Substitutions in a minibinder against an actinomycete antibiotic biosynthesis monooxygenase

Target, antibiotic biosynthesis monooxygenase from Actinomycetes: MIVRLWRAAVLTGQELEYDAFARDVSQPMFEQQEGFRGVMFSRSGERCLVITLWADQASLETLAASPRYHETVKRISALIQPETTTEVYEVQGGNLTGTSRTG

Starting minibinder, 90 residues: MKAKELKKEIVDNLEVEDEEDREGLKEMIDSILNGVPESVAMAILKVIREKAREGKKAEALEDLVVLARMEGGFPKEEAEKLKEKIEKNQ

Structure prediction before any mutation:
């Protein structure tokens, strides 16, 4: 399993638009991808951390080749500051526990 | 296919003749290659190449500019200036 960490800063005053975009555009885009395992959208003020989970590296490559991913990235780029970072890690172990929220 | 070969194909299919602009495009592509695992970068770049091959030059250039920033951390203002320069020189 692969974890992808994406970090950015939302443009001042665009926080609600960003949150709506994440909910209404980014999340459905991720959920339709083969090998998708989960997403968490999180913020500390303007600082965003998006965590996505993928079955394997091939699933991440399929995401990267997805036209919907490319279009989503182009659209979100208007809501964030220029600097972003992406980190990719192979999951070595662990689990998620507790009761999932219902959608 | 090697990353060097794919990089050359993208620049060639965008039909950019100015050497400074060609170097700027190569730098944006390099930012993607260095910003994510190579196989992921290659997957991104192959999509951009196919758009350029299909004659969708403006769309391929826009994708490259955005993805160089978003996946590679390439400076936004520098990328946008290069895009504008290329589009005026079509």
């Amino acid at each position: 399993m692969i974890v992808r960490l994406w970090r950015a800063a939302v443009l001042t005053g665009q926080e609600l638009e960003y949150d709506a975009f994440a909910r209404d555009v980014s999340q459905p885009m991720f959920e339709q991808q083969e090998g998708f395992r989960g997403v968490m959208f999180s913020r500390s003020g303007e600082r965003c951390l998006v965590i996505t989970l993928w079955a394997d590296q091939a699933s991440l490559e399929t995401l990267a080749a997805s036209p919907r991913y490319h279009e989503t990235v182009k659209r979100i780029s208007a809501l964030i500051q220029p600097e972003t970072t992406t980190e990719v890690y192979e999951v070595q172990g662990g689990n998620l526990t507790g009761t999932s929220r219902t959608g | 296919m090697k990353a060097k070969e794919l990089k050359k194909e993208i620049v060639d299919n965008l039909e950019v003749e100015d050497e400074e602009d060609r170097e700027g495009l190569k730098e944006m592509i390099d930012s993607i290659l260095n910003g994510v695992p190579e196989s992921v970068a290659m997957a991104i770049l192959k999509v951009i190449r196919e758009k350029a091959r299909e004659g969708k030059k403006a769309e391929a250039l826009e994708d490259l500019v955005v993805l160089a920033r978003m996946e590679g951390g390439f400076p936004k203002e520098e990328a946008e200036k290069l895009k504008e320069k290329i589009e005026k020189n079509q």

The site on the target combines a helical surface between Gln57 and Ser77, a loop carrying Ile80, Gln81, Pro82 and Thr84, and the strand residues Arg4, Trp6, Thr86 and Val88. The binder meets it mainly with helices 3 and 4 and the loop leading into helix 3. All structures and outcomes described here are computed rather than measured.

Each variant makes one substitution in the template, meaning the best design so far, and is compared with it. The starting minibinder is the first template.

1. For the R69L variant, we expect much weaker binding than the template's. The binder's Arg69, on helix 4, hydrogen-bonds to the target backbone at Ser77, Ile80, Gln81 and Pro82 and rests against Pro82. Arginine suits places where a helix gives way to a loop and leaves carbonyl groups free. Leucine's side chain has no donors and less reach, which may be why the variant cannot be placed reliably on the target.

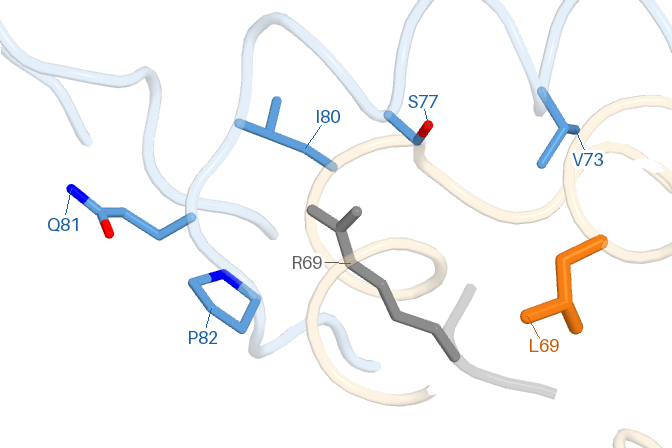
R69L laid onto the template's pose near target Ser77, Ile80, Gln81 and Pro82, with the old side chain gray, the new one orange and target residues blue. Here and below, any dashes link polar atoms that lie close in one sampled model; the text follows the consensus of the predictions, so the two can differ.

2. Our calculations indicate that P37L disfavors complex formation. The binder's Pro37 lies in the loop before helix 3 and touches target Val88, whereas the leucine variant has no well-defined binding mode. Leucine is also hydrophobic, so the loss may come from its larger size or from the loop losing proline's rigidity.

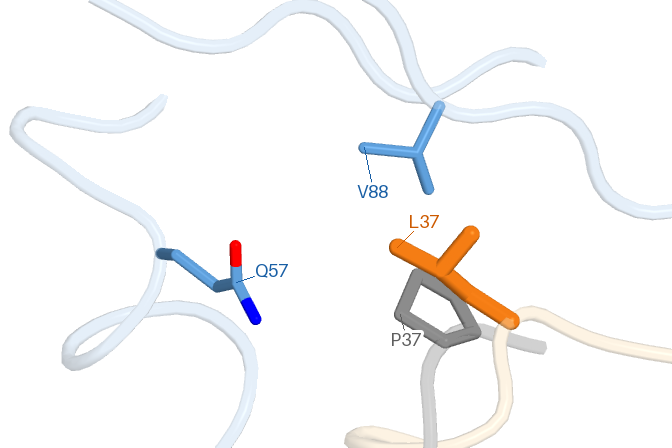
P37L with target Gln57 and Val88.

3. The binder carrying E71Q is predicted to fall far short of the template. Its original Glu71, on helix 4, forms a salt bridge with target Arg4 and both hydrogen-bonds to and lies against target Tyr69. Glutamine has nearly the same shape but no charge, and the modelled complex becomes uncertain. A long polar side chain may be worth accommodating here only when it can pair with the target's positive charge.

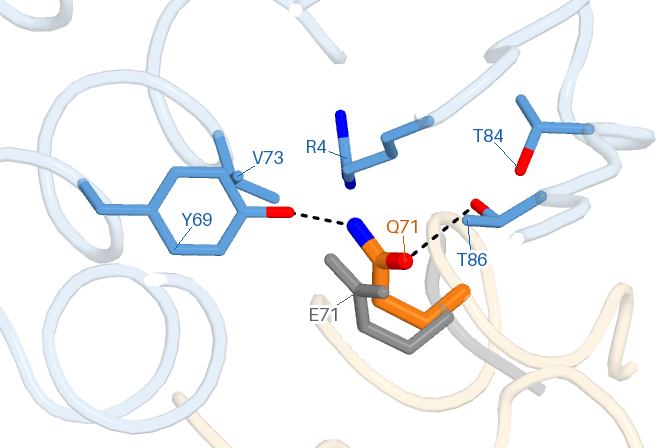
E71Q with target Arg4, Tyr69, Val73, Thr84 and Thr86.

4. With E71F, we expect binding to be far weaker than the template's. Phenylalanine can reproduce neither the salt bridge to target Arg4 nor the hydrogen bond to target Tyr69. Its ring may also be too bulky for the space, although there is no dependable model of the complex to confirm this.

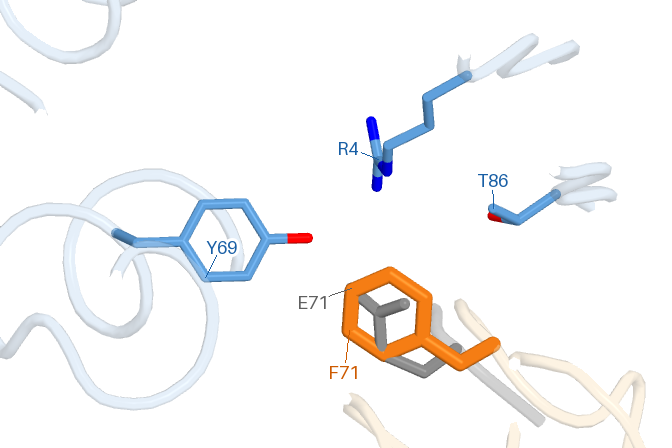
E71F with target Arg4, Tyr69 and Thr86.

5. The calculations indicate that M70L makes complex formation less favorable. The binder's Met70 extends from helix 4 into a largely hydrophobic patch formed by target Trp6, Val73, Ser77, Ile80 and Thr84, and makes a backbone hydrogen bond with Thr84. With leucine, the binder's position is unresolved. The two residues are similar in size, which suggests that methionine's flexible, unbranched chain fits where a forked one does not.

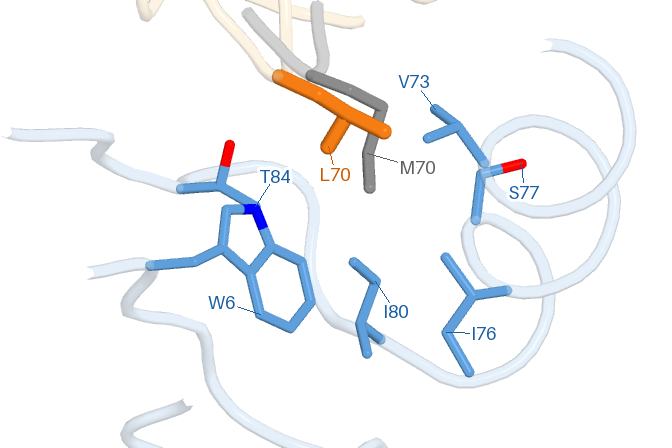
M70L with target Trp6, Val73, Ile76, Ser77, Ile80 and Thr84.

6. The binder carrying L67F is predicted to outperform the template by a wide margin. Leu67, on binder helix 4, sits against target His70 and Val73, and phenylalanine keeps the same partners. The gain therefore probably comes from a better fit, with a broad, flat ring covering the histidine and valine more fully. L67F is carried forward into the new template.

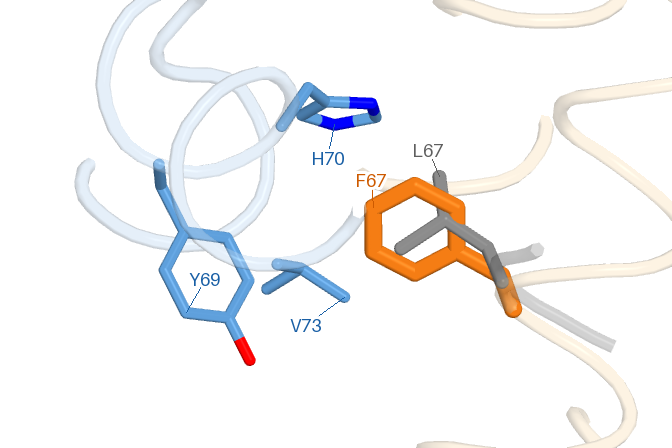
L67F with target Tyr69, His70 and Val73.

7. For R69L, now made alongside Phe67, we expect much weaker binding than the template's. The binder's Arg69 still hydrogen-bonds to the backbone of target Ser77, Ile80, Gln81 and Pro82, and the leucine variant again lacks a credible placement. The improvement nearby on helix 4 apparently cannot make up for losing this hold on the target loop.

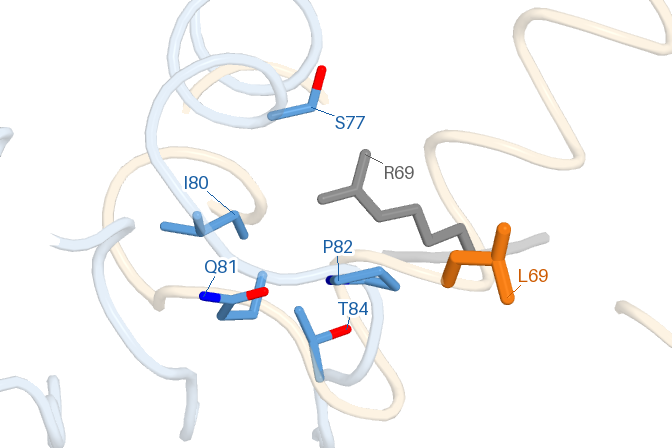
R69L laid onto the template's pose near target Ser77, Ile80, Gln81, Pro82 and Thr84.

8. Our calculations indicate that V65S is roughly neutral toward complex formation. Position 65 is on binder helix 4, but neither valine nor serine makes lasting contact with the target. Elsewhere, the binder's Arg69 loses its hydrogen bonds to the backbone of target Ser77 and Ile80 and its packing against Ser77, with no evident cost. The template keeps valine.

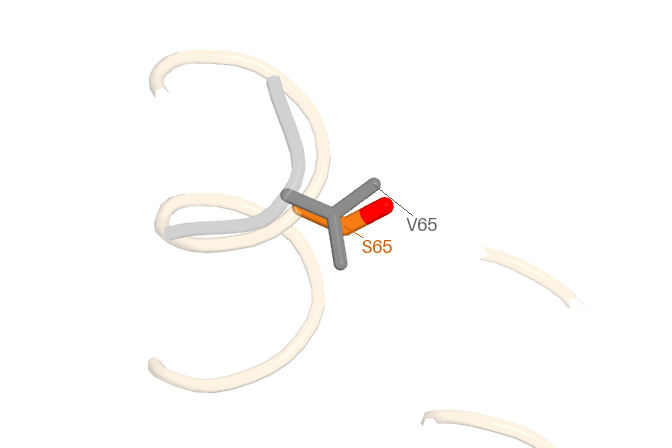
V65S, with no target residue close enough to be drawn.

9. The binder carrying A43Y is predicted to bind far less well than the template. Ala43, on binder helix 3, fits its methyl group against target Glu61 and Ala64. The tyrosine variant yields no trustworthy complex. The helices probably approach too closely here to admit an aromatic ring.

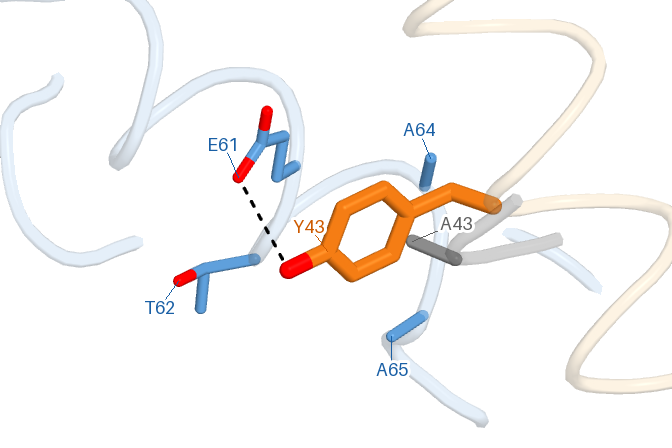
A43Y with target Glu61, Thr62, Ala64 and Ala65.

10. For the E71V variant, we expect stronger binding than the template's. The salt bridge to target Arg4 and the hydrogen bond to target Tyr69 disappear, and Val71 instead makes a backbone hydrogen bond with target Thr86. The binder's Val36 shifts from target Thr86 to Val88, its Pro37 gains contact with target Gln57, and its Val66 with target Val73, while its Arg69 stops packing against target Pro82. Compact valine may let the binder settle in a way that the larger glutamine and phenylalanine do not. Those substitutions precede L67F, however, so the background may also matter. E71V joins L67F in the template.

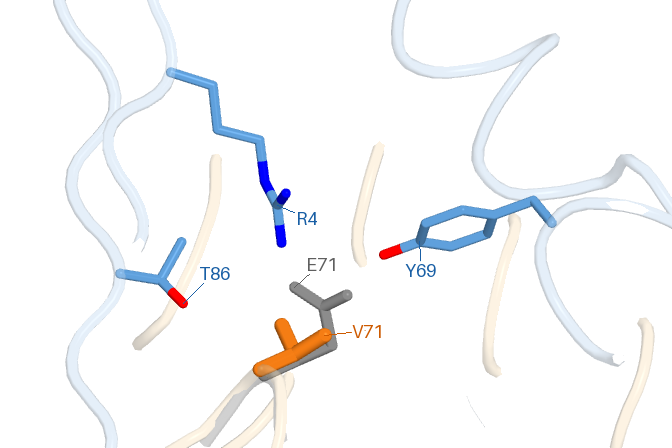
E71V with target Arg4, Tyr69 and Thr86.

11. The calculations indicate that M70F strongly disfavors complex formation. In this template the binder's Met70 contacts target Trp6, Val73, Ser77 and Ile80 and has a backbone hydrogen bond with Trp6. Phenylalanine stays in the patch, but trades target Ser77 for Ile76, and the backbone bond moves to Thr84. The binder's Val36 also slips back from target Val88 to Thr86. The rigid ring seems to alter how the binder sits, though the contacts alone do not explain so large a loss.

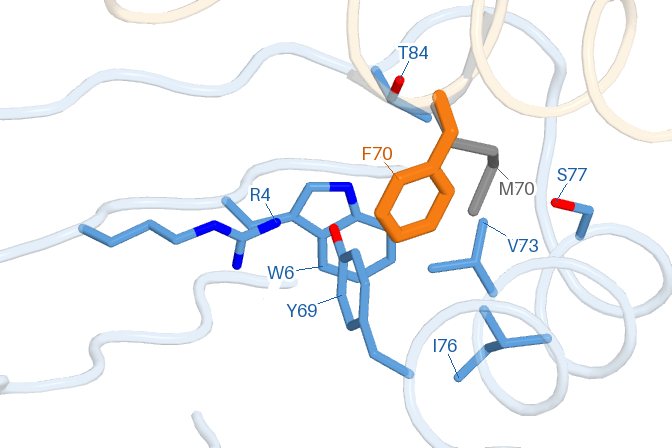
M70F with target Trp6, Val73, Ile76, Ser77 and Thr84 among the residues drawn.

12. The binder carrying D63K is predicted to trail the template by a large margin. Asp63, on binder helix 4, lies against target Lys74 and forms a salt bridge with it. After the charge reversal, no reliable binding mode emerges. Repulsion is a likely cause, especially as the binder's Lys51 already places a positive charge near the same target lysine.

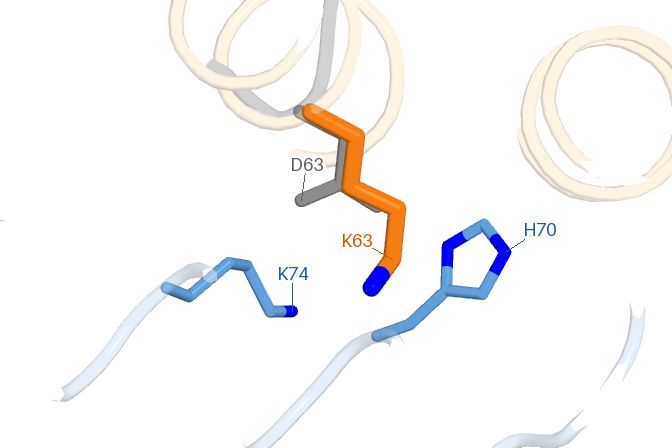
D63K laid onto the template's pose near target His70 and Lys74.

13. With R69W, we expect binding about on par with the template's. The binder loses arginine's hydrogen bonds to the backbone of target Ser77, Ile80 and Gln81. Tryptophan instead spreads over target Ser77, Ile80, Pro82 and Thr84, and the backbone hydrogen bond with Thr84 remains. Broad packing can apparently stand in for the polar bonds, something leucine may be too small to offer. With no clear gain, the template keeps arginine.

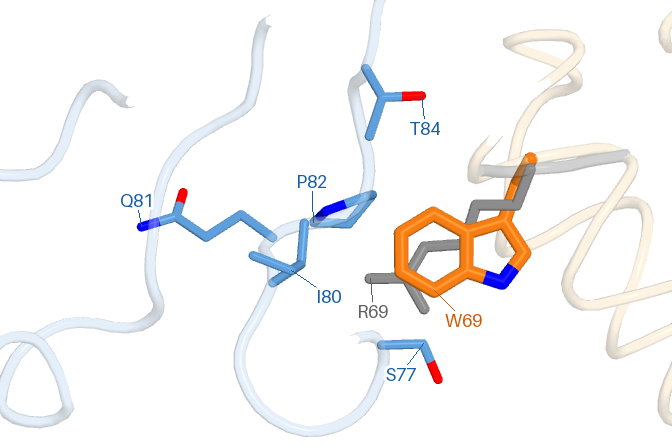
R69W with target Ser77, Ile80, Gln81, Pro82 and Thr84.

14. Our calculations indicate that A43G makes complex formation much less favorable. Alanine sits snugly against target Glu61 and Ala64, whereas glycine only grazes these residues, Ala65 and His70. The binder's Ser39 loses its hydrogen bond to target Glu61, its Pro37 leaves target Gln57, and its Val36 moves from target Val88 to Thr86. A new salt bridge from binder Lys46 to target Glu61 does not compensate. Removing the methyl group probably leaves a gap, and glycine may also destabilize helix 3.

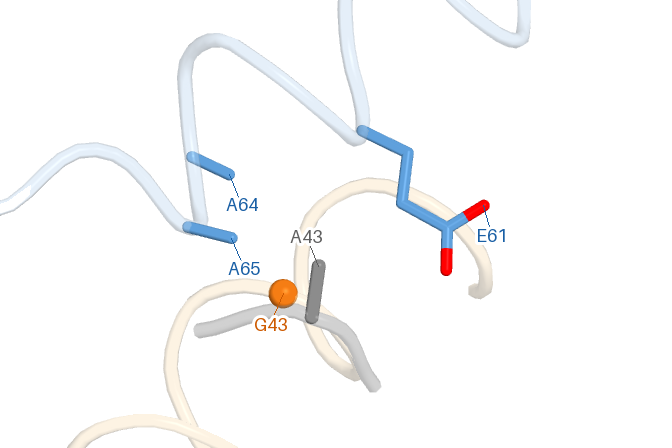
A43G with target Glu61, Ala64 and Ala65.

15. The binder carrying M70Q is predicted to bind much more weakly than the template. Glutamine still touches target Val73 and Ser77 and adds a hydrogen bond to the Val73 backbone. It loses methionine's packing against target Trp6 and Ile80, however, and its own backbone bond switches from Trp6 to Thr84. A flexible chain of similar length thus appears insufficient when its tip is polar.

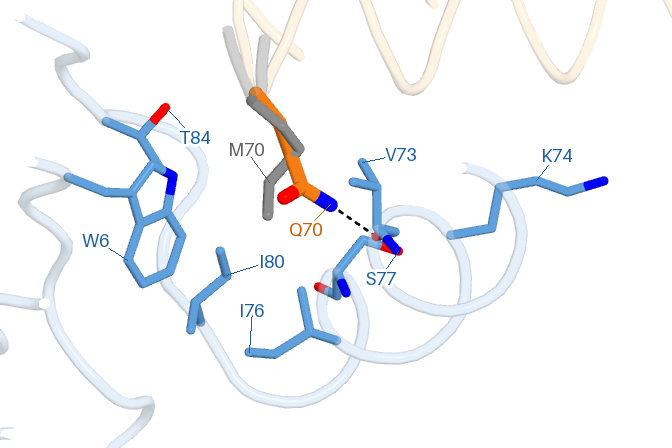
M70Q with target Trp6, Val73, Ser77, Ile80 and Thr84 among the residues drawn.

16. For the F67Y variant, we expect far weaker binding than the template's. The binder's Phe67 now nestles against target Tyr69, His70 and Val73, and adding a hydroxyl leaves the arrangement of the complex in doubt. The tip of the ring may be tightly enclosed, with neither room nor a hydrogen-bond partner for the extra group.

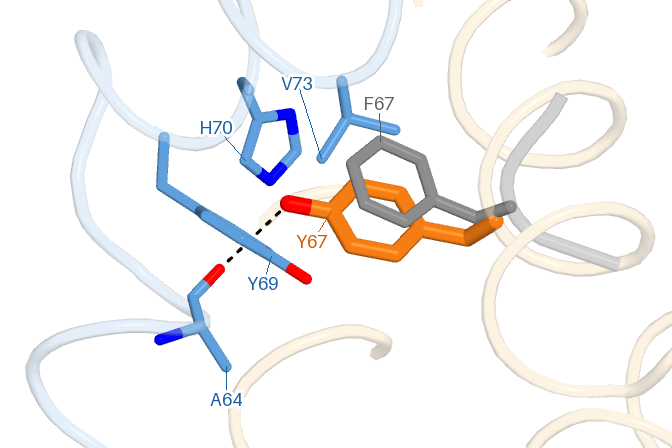
F67Y with target Ala64, Tyr69, His70 and Val73.

17. The calculations indicate that A43L strongly disfavors complex formation. Leucine replaces the small side chain facing target Glu61 and Ala64, and the binder can no longer be positioned with confidence. Leucine is nonpolar and suits helices, so size is the probable problem. Together with tyrosine and glycine, it points to a space about as large as a methyl group.

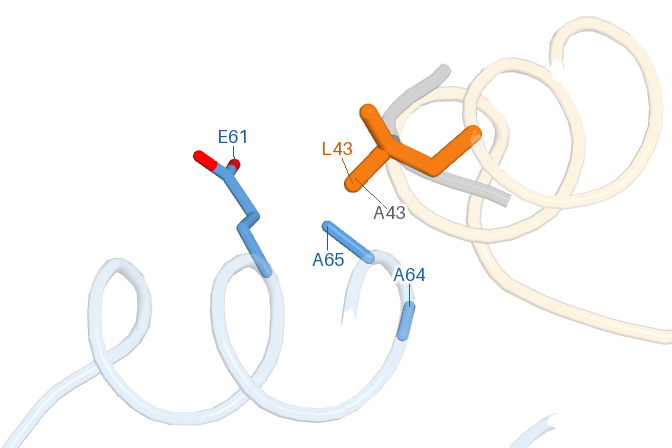
A43L with target Glu61, Ala64 and Ala65.

18. The binder carrying K76I is predicted to underperform the template. Lys76, on binder helix 5, leans on target Pro82, and isoleucine does the same, so the contacts do not explain the difference. Isoleucine, which branches close to the backbone, may simply suit this helix less well. The template keeps lysine.

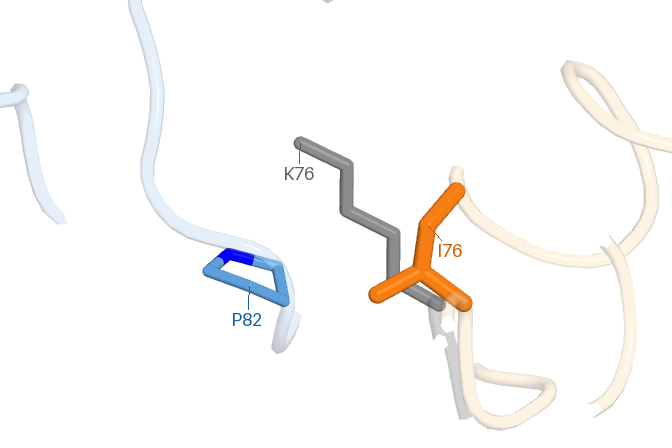
K76I with target Pro82.

The best design overall carries L67F and E71V. It is predicted to bind far better than the starting minibinder, and its interface is modelled with confidence.

Final sequence: MKAKELKKEIVDNLEVEDEEDREGLKEMIDSILNGVPESVAMAILKVIREKAREGKKAEALEDLVVFARMVGGFPKEEAEKLKEKIEKNQ

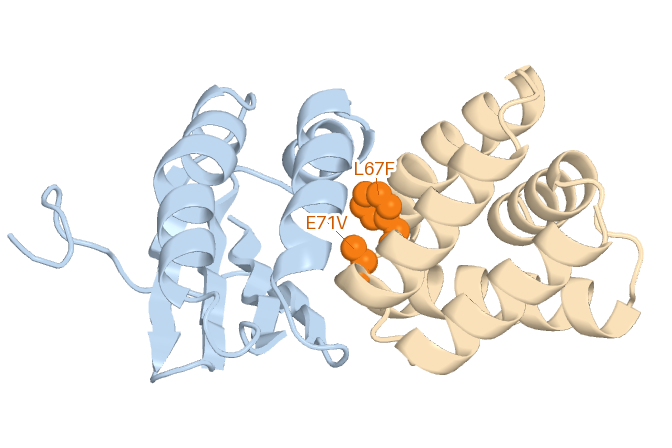
The whole final complex, with the target pale blue, the binder pale orange and the side chains introduced by L67F and E71V as orange spheres.

Against this target, the predictions favor a binder whose helix 4 presents closely fitted nonpolar side chains. Position 67 does best with phenylalanine against target Tyr69, His70 and Val73, ahead of both leucine and tyrosine. Position 70 favors methionine for the patch around target Trp6 and Ile80, where leucine, phenylalanine and glutamine all lose ground. At position 71, valine is preferred to glutamate, at least alongside Phe67, while glutamine and phenylalanine fare poorly in the starting background.

Around this core, the predictions favor a large residue at binder position 69 that engages the target loop, either arginine through hydrogen bonds or tryptophan through packing, with leucine to be avoided. They also favor keeping the binder's Asp63 opposite target Lys74 rather than adding positive charge there. On helix 3, position 43 is best left as alanine, since both larger and smaller residues carry a heavy predicted cost. At the margins, the binder's Pro37 and Lys76 are preferred to the branched hydrophobic replacements tried, while position 65, which makes no lasting contact with the target, tolerates serine.